A tryptophan sits on a helix of the target, the small subunit of bacterial acetolactate synthase, in a site that combines aromatic and aliphatic side chains with acidic and basic ones.

Target sequence: MKKLYTISAFTENSPGVLHRITVMFTRRKINIESLTVSETEKEGTSRFTIVVKVEENLVRTIVKQINRIIEVKAVYAYLDEDLVFKEIAFIRVKSSTPEDRSRVEQHAHWYGAKVVYAEPGSLVLETTGTSDEIKSLLRLLEAHGVEEFIQSGRIAIAKHKNGTPDRRPVITAESEVLS

Starting minibinder, 74 residues: DLRDLARTLIENMAEAVKNGEDFEKAKKAFEENLEIAIRVLRKRGVSEKEIEDFYEFAEEQLEAFEKEVKKAQQ

Co-folded model of the target and the binder:
């Protein structure tokens, strides 16, 4: 049974690493649902956050293959229940009349979105949430006319219970490369 | 007013059906969006009483629309 997995890979900051990681998915014809690369709190270390929907045995294989890359320090795969995760989005929506603008602002308020830019005839909203929460707001606004929608990739952090090291990801691998 | 949010969810479903989308598919999308909206409202601190009233109103609107669709298809 396919499940949604978030793969977190910690790597040295090197231009070739992204290509070698993504090849693991391309060769297997796996669609990457989301990919985010960012620096971490440790200088020189990047974090790849990769979301895929696959069977558990396949994600285990991928984690092992990514771990064999010399620049990769650690790789984990998580289910959503083990994560705090969100995305950010911008939505440009028509607001042709003062009544339209008021209704758009009211719906944005219900979702905790905020107006970050206003122009004649349209508003740009900023919202954060899970992908389905962002898309729920997007669908709510479609009647006004959505001119532009931009959504980030997922960012995610593993939950920690009582700060103990026993909180473990679903799947773990560490680099054992001798060089 | 949360009833306006519920009306917008119904209007979106009605527009999809008017434009040729299958009613059962549109209904499923409405129900999914309603549950997501409730989750968002709860995170935003809306009281459970207000959420219950919102849900009941949305379900009443769905039922009324569903009856109209079934009449039109007979």
């Amino acid at each position: 049974m396919k499940k949604l997995y978030t793969i977190s890979a910690f790597t040295e900051n090197s231009p070739g690493v992204l290509h070698r990681i993504t090849v693991m998915f391309t060769r297997r014809k796996i669609n990457i649902e989301s990919l985010t690369v960012s620096e971490t709190e440790k200088e020189g270390t990047s974090r790849f956050t990769i979301v895929v929907k696959v069977e558990e045995n396949l994600v285990r294989t991928i984690v092992k293959q990514i771990n064999r890359i010399i620049e990769v320090k650690a790789v984990y795969a998580y289910l959503d229940e083990d994560l705090v995760f969100k995305e950010i989005a911008f939505i440009r929506v028509k607001s042709s009349t003062p009544e339209d603008r008021s209704r758009v602002e009211q719906h944005a308020h219900w979702y905790g979105a905020k107006v970050v830019y206003a122009e004649p005839g349209s508003l740009v909203l900023e919202t954060t949430g899970t992908s389905d929460e962002i898309k729920s707001l997007l669908r709510l606004l479609e009647a006004h006319g959505v001119e532009e929608f931009i959504q980030s990739g997922r960012i995610a952090i593993a939950k920690h219970k009582n700060g103990t090291p026993d909180r473990r990801p679903v799947i773990t691998a560490e680099s054992e490369v001798l060089s | 007013d949360l009833r306006d949010l519920a009306r917008t969810l119904i209007e979106n479903m009605a527009e999809a059906v008017k434009n040729g989308e299958d009613f059962e598919k549109a209904k499923k999308a409405f129900e999914e969006n309603l549950e997501i909206a409730i989750r968002v409202l709860r995170k935003r601190g809306v009281s459970e009483k207000e959420i219950e009233d919102f849900y009941e109103f949305a379900e009443e609107q769905l039922e009324a629309f569903e009856k109209e669709v079934k009449k039109a298809q007979q």

All structures and binding effects here are computed, and it would take experiments to confirm them. Residues numbered above 100 belong to the target, the rest to the binder.

At the start, binder Leu2 and Leu41 lie against that tryptophan, Trp110. The binder's helix 1 also meets Leu140, while its helix 2 covers Tyr111, Ser136 and the acidic pair Asp132 and Glu133. Each design is made from the template, the best sequence so far.

The predicted affinity of p.Asn12Trp + p.Ala37Tyr sinks far below the template's. Asn12 on helix 1 normally hydrogen-bonds to the Arg139 backbone, and Ala37 on helix 2 just brushes Tyr111 and Ser136. The variant cannot be placed reliably on the target, perhaps because one or both rings lack room.

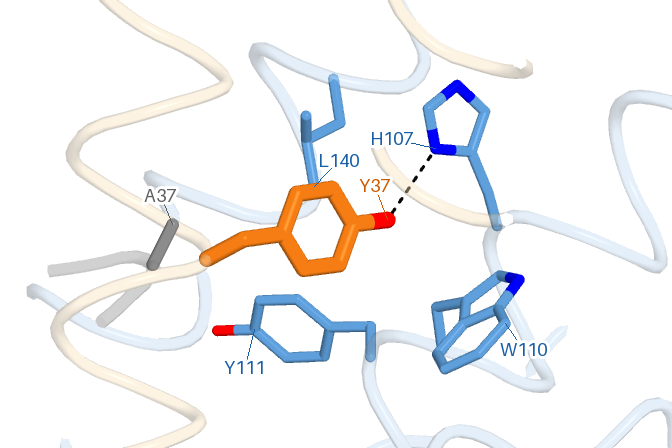
p.Ala37Tyr, with the old side chain gray, the new one orange, and target His107, Trp110, Tyr111 and Leu140 blue. Here and below, any dashes link polar atoms that lie close in one sampled model; only those that persist from model to model count as bonds in the text.

Computed for p.Leu2Ala + p.Ile36Leu: weaker binding than the template. Ala2 still reaches Trp110, but where Ile36 on helix 2 rests against Asp132, Glu133 and Ser136, leucine meets only Asp132. The Arg39 salt bridge to Glu133 and the Arg44 hydrogen bond to the His109 backbone also go, apparently outweighing new helix 1 contacts with His107 and Ala143.

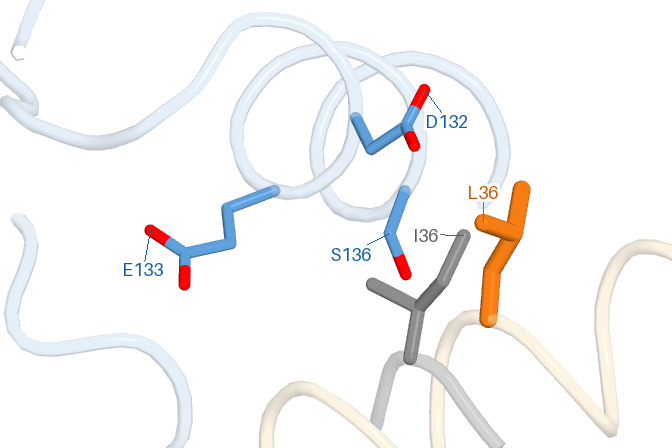
p.Ile36Leu beside target Asp132, Glu133 and Ser136.

The p.Thr8Tyr + p.Asn33Glu design is expected to bind about as well as the template, which stays. Position 8 trades hydrogen bonds to Arg103 and His107 for packing against His107 and a bond to the Leu140 backbone. Glu33 turns marginal contacts into a hydrogen bond with Ser136 and a salt bridge with Arg139. Leu2 loses Trp110 and Asn12 loses Arg139, so gains and losses may cancel.

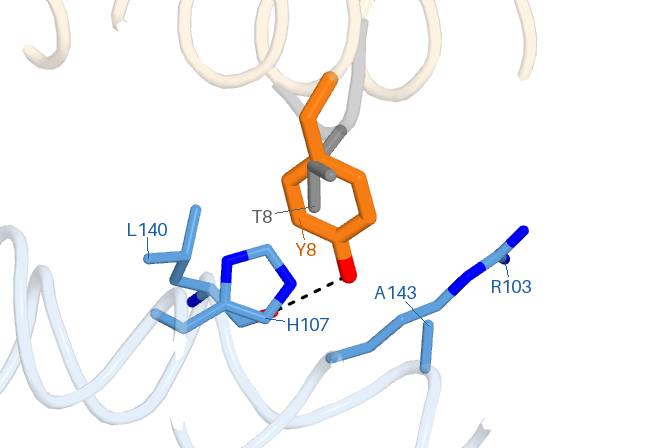
p.Thr8Tyr among target Arg103, His107, Leu140 and Ala143.

For p.Leu5Met + p.Asn33Gln against the template, the computed outcome is positive for binding. On helix 1, Leu5 contacts only Leu140, whereas the longer, flexible methionine also reaches Trp110 and Tyr111. On helix 2, Gln33 settles against Ser136 and Arg139, which asparagine only skims, and hydrogen-bonds to the Ser136 backbone. Extra reach plausibly helps at either position, and both changes enter the template.

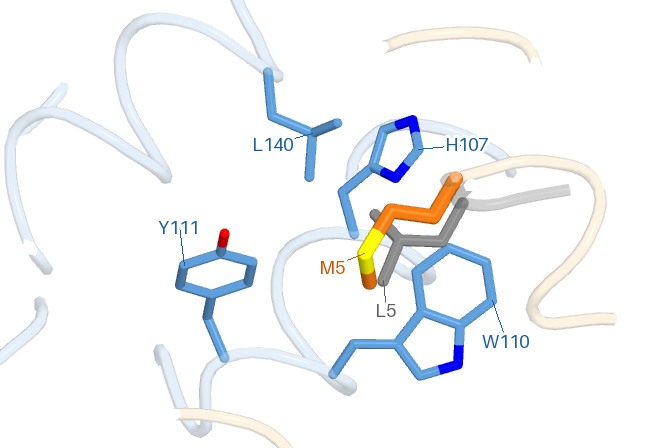
p.Leu5Met with target His107, Trp110, Tyr111 and Leu140.

Modeled next is p.Met5Arg + p.Leu41Ala, which appears to impair binding severely. No dependable complex emerges. Arginine brings a charge to where methionine lies among Trp110, Tyr111 and Leu140, and alanine removes most of the helix 2 side chain that meets Trp110. Either could spoil this hydrophobic cluster.

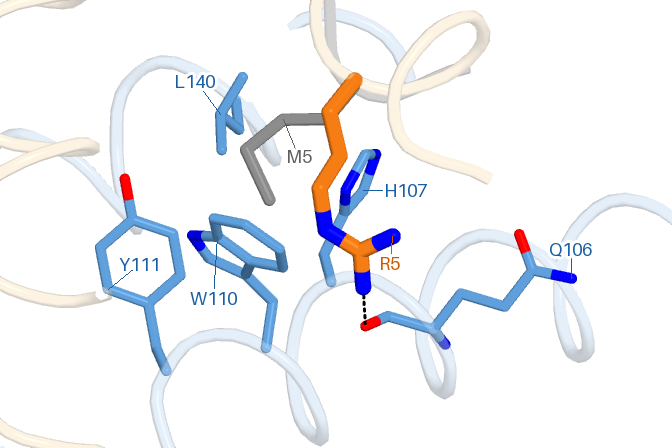
p.Met5Arg near target Gln106, His107, Trp110, Tyr111 and Leu140.

With p.Ile36Phe + p.Arg44Ser, expected affinity falls far below the template's, and the binder's placement is uncertain. Phenylalanine may be too bulky for isoleucine's place against Asp132, Glu133 and Ser136. Serine is probably too short to replace Arg44, which bonds to the His109 backbone and lies along Tyr111 and Gly112.

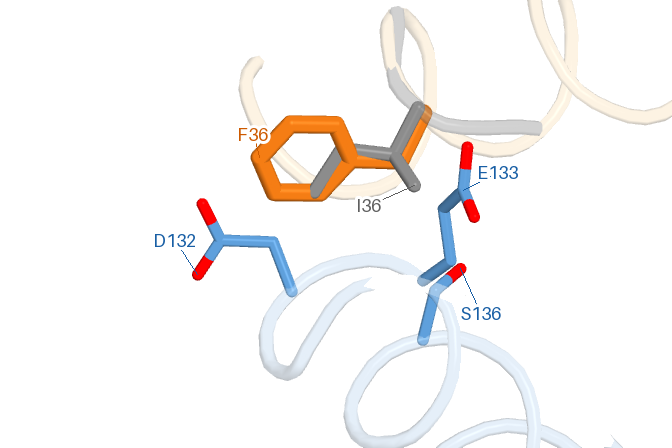
p.Ile36Phe beside target Asp132, Glu133 and Ser136.

Computed for p.Ala37Ile + p.Arg39Ser: essentially unaltered binding, so the template stands. Ile37, like alanine, only grazes Tyr111 and Ser136. Ser39 gives up the salt bridges to Asp132 and Glu133, and Met5 loses Tyr111, while Asp4 pairs with Arg103 and Arg44 bonds to the Trp110 backbone. The Arg39 bridges seem dispensable, or at least replaceable.

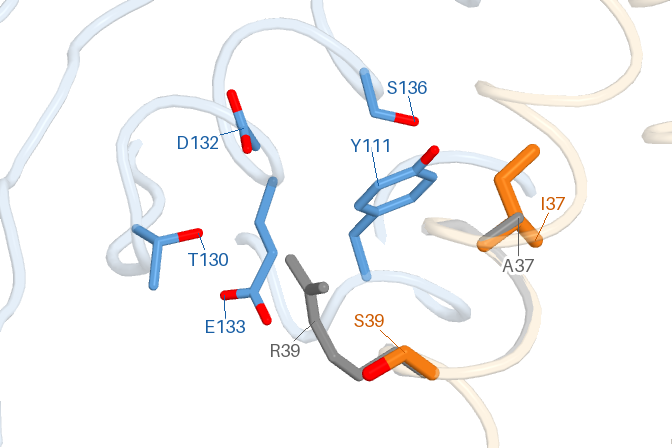
p.Ala37Ile + p.Arg39Ser with target Tyr111, Asp132, Glu133 and Ser136.

The p.Ile36Thr + p.Val40Ala design is predicted to bind much less avidly than the template. It yields no trustworthy arrangement to inspect. Both changes trim nonpolar surface from helix 2, where Ile36 covers the acidic pair and Val40 meets Tyr111 and Glu133, so lost packing is a reasonable guess.

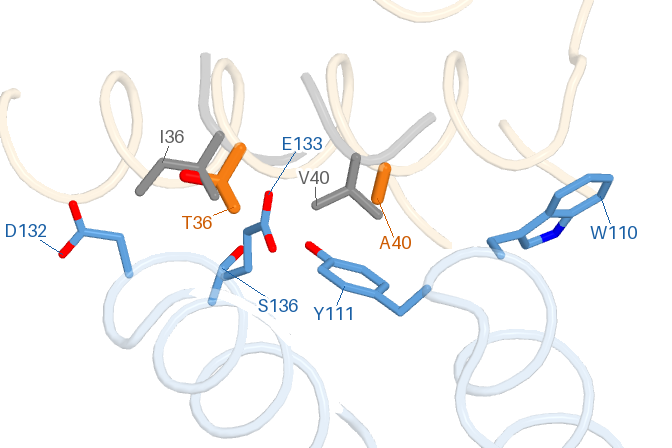
p.Ile36Thr + p.Val40Ala with target Trp110, Tyr111, Asp132, Glu133 and Ser136.

For p.Ala37Tyr + p.Val40Phe against the template, the computed outcome is strongly negative, with no settled binding mode. Two rings replace small side chains facing Tyr111 and may hold the helix off the target. Both designs containing Tyr37 fare badly, although neither tests it alone.

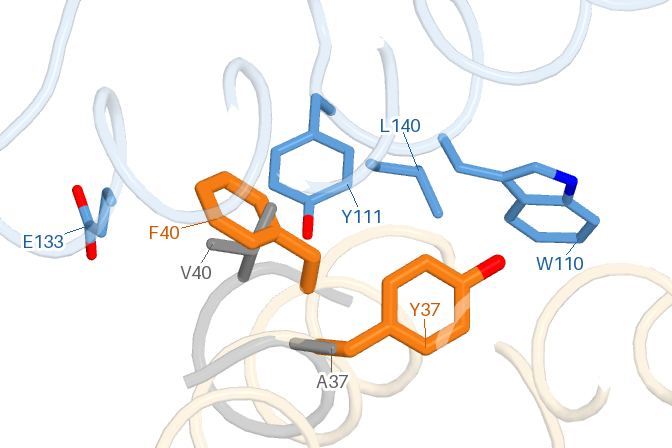
p.Ala37Tyr + p.Val40Phe near target Trp110, Tyr111, Glu133 and Leu140.

Modeling p.Met5Arg + p.Leu41Gln suggests greatly impaired binding, and the complex is unresolved. Glutamine retains more of Leu41's bulk than alanine does, but offers Trp110 a polar amide. Since arginine again displaces Met5 from the hydrophobic cluster, the cost of changing position 41 remains unknown.

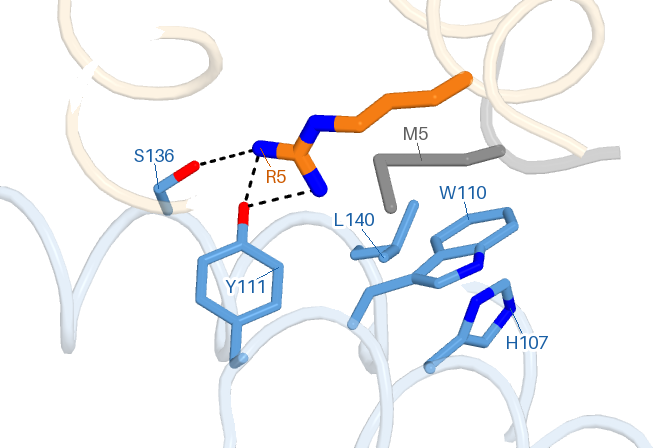
p.Met5Arg among target His107, Trp110, Tyr111, Ser136 and Leu140.

The predicted affinity of p.Leu9Ile + p.Arg39Lys stays roughly level with the template's, and neither change is kept. Leu9 on helix 1 rests against Leu140, which isoleucine hardly reaches. Lys39 retains the positive charge but loses both salt bridges, keeping only a faint contact with Glu133. This again suggests that the Arg39 bridges contribute little.

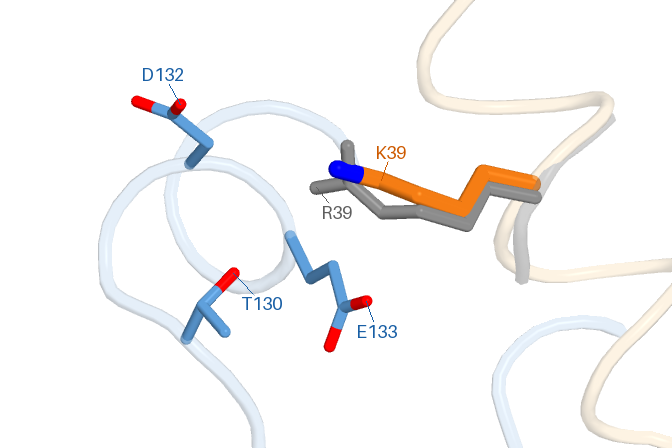
p.Arg39Lys beside target Thr130, Asp132 and Glu133.

Computed for p.Arg39Gln + p.Leu41Glu: far weaker binding than the template, with no credible complex. Gln39 cannot form arginine's salt bridges, and Glu41 puts a charge where leucine meets Trp110. Because the Ser39 and Lys39 designs tolerate losing those bridges, Glu41 is suspect, though it is not tested alone.

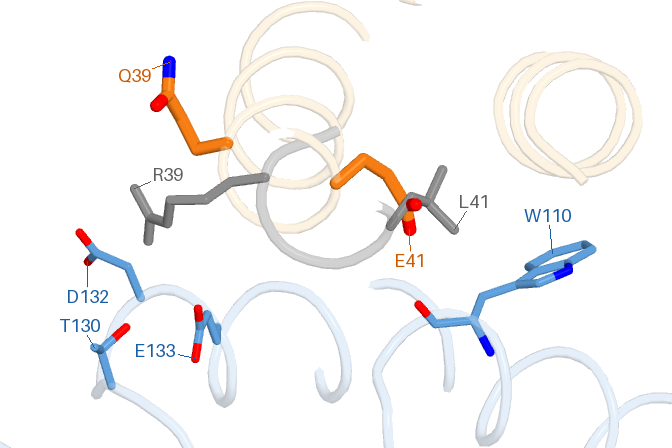
p.Arg39Gln + p.Leu41Glu with target Trp110, Thr130, Asp132 and Glu133.

The p.Thr8Ser + p.Arg39Tyr design is expected to bind much less avidly than the template, and its position on the target is in doubt. Thr8 bonds to Arg103 and leans on Leu140; serine keeps the hydroxyl but lacks the methyl group. Tyr39 brings a large ring beside the acidic pair. Both positions accept other changes, so lost packing at 8 or crowding at 39 is only a tentative explanation.

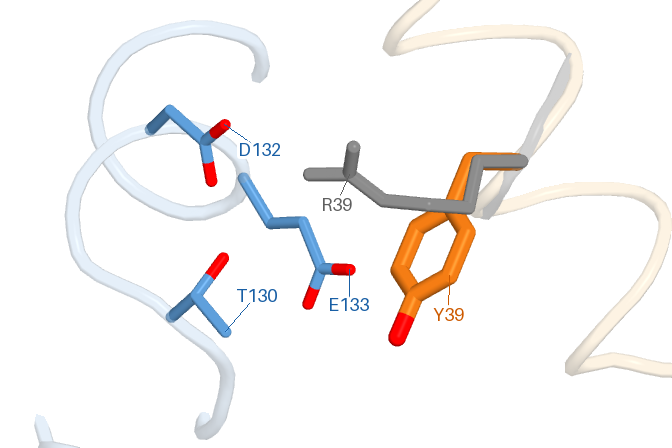
p.Arg39Tyr laid onto the template's pose, beside target Thr130, Asp132 and Glu133.

For p.Asp1Gly + p.Asn12Val against the template, the computed outcome is positive for binding. At the binder's N terminus, glycine brushes Gln106 and Trp110 as lightly as aspartate does. Val12 exchanges asparagine's bond to the Arg139 backbone for packing against Arg139 and Ala143, whose methyl group may suit a small nonpolar partner. Asp4 also gains a salt bridge to Arg103, and Thr8 settles against His107. Both changes join the template.

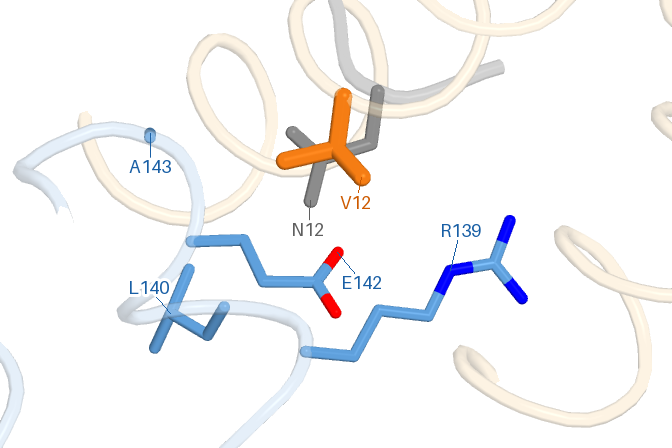
p.Asn12Val among target Arg139, Leu140, Glu142 and Ala143.

Modeled here is p.Asp4Asn + p.Asp22Pro, which appears to impair binding. On helix 1, neutral Asn4 swaps the salt bridge with Arg103 for a hydrogen bond to Gln106, and elsewhere Gln33 loses a bond to Ser136. Position 22 lies in a loop and makes no lasting target contact as either residue. The lost charge pair could explain the decline, but proline might also strain the loop.

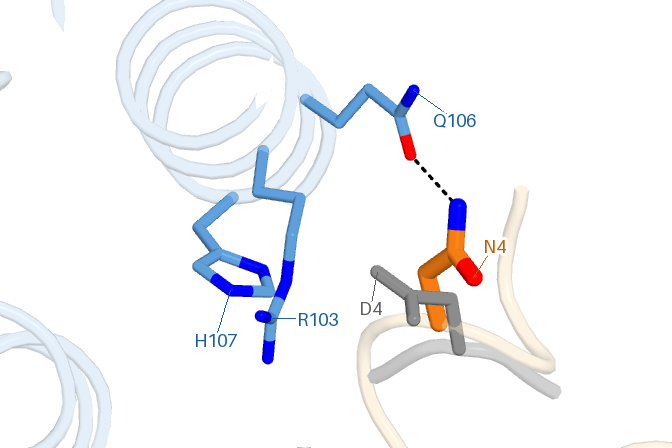
p.Asp4Asn near target Arg103, Gln106 and His107.

With p.Ala16Glu + p.Phe30Leu, predicted affinity rises above the template's. Ala16 on helix 1 has no stable partner on the target, whereas glutamate forms a salt bridge with Arg139, despite the nearby negative charge of Glu142. Leu30 on helix 2, like phenylalanine, only skims Arg139. Gln33 gains a hydrogen bond to Arg139 while giving up some contact with Ser136, Val12 loses Arg139, and the Gly1 backbone bonds to Gln106. Better polar pairing around Arg139 is a plausible reason, and both changes are kept.

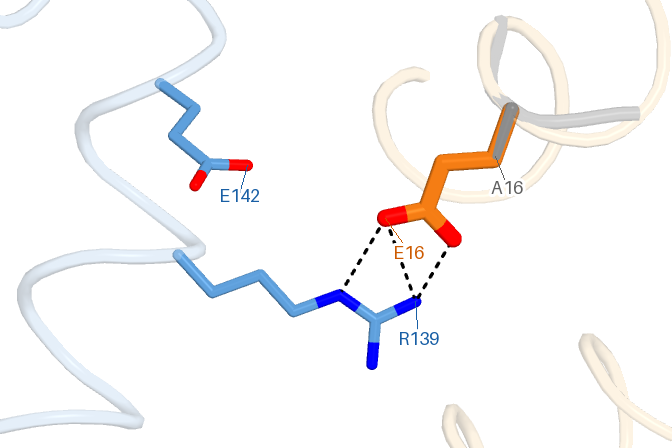
p.Ala16Glu beside target Arg139 and Glu142.

The best design overall is p.Asp1Gly + p.Leu5Met + p.Asn12Val + p.Ala16Glu + p.Phe30Leu + p.Asn33Gln. It is predicted to bind far better than the starting minibinder, through an interface modeled with confidence.

Final sequence: GLRDMARTLIEVMAEEVKNGEDFEKAKKALEEQLEIAIRVLRKRGVSEKEIEDFYEFAEEQLEAFEKEVKKAQQ

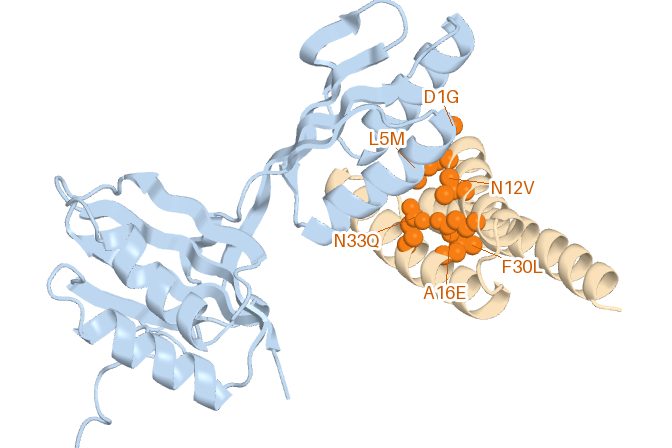
The whole final complex, with the target pale blue, the binder pale orange and the side chains that differ from the start as orange spheres.

The predictions favor a nonpolar center against target Trp110, Tyr111 and Leu140, supplied by binder Met5, Val40 and leucines 2, 9 and 41, with Ile36 covering Asp132, Glu133 and Ser136. Around it, they favor partners for the target's arginines: Asp4 and Thr8 for Arg103, and the longer Glu16 and Gln33 for Arg139, alongside a compact Val12 on Ala143. Lys43 and Arg44 hold the end of helix 2 against Glu133 and the His109 backbone, while the Arg39 salt bridges look optional.

Because the changes come in pairs, preferences at single positions are inferences. The predictions argue against a charge at 5, a small or polar residue at 41, aromatic rings at 36, 37, 39 or 40, trimming or reshaping Ile36 and Val40, and removing the negative charge at 4.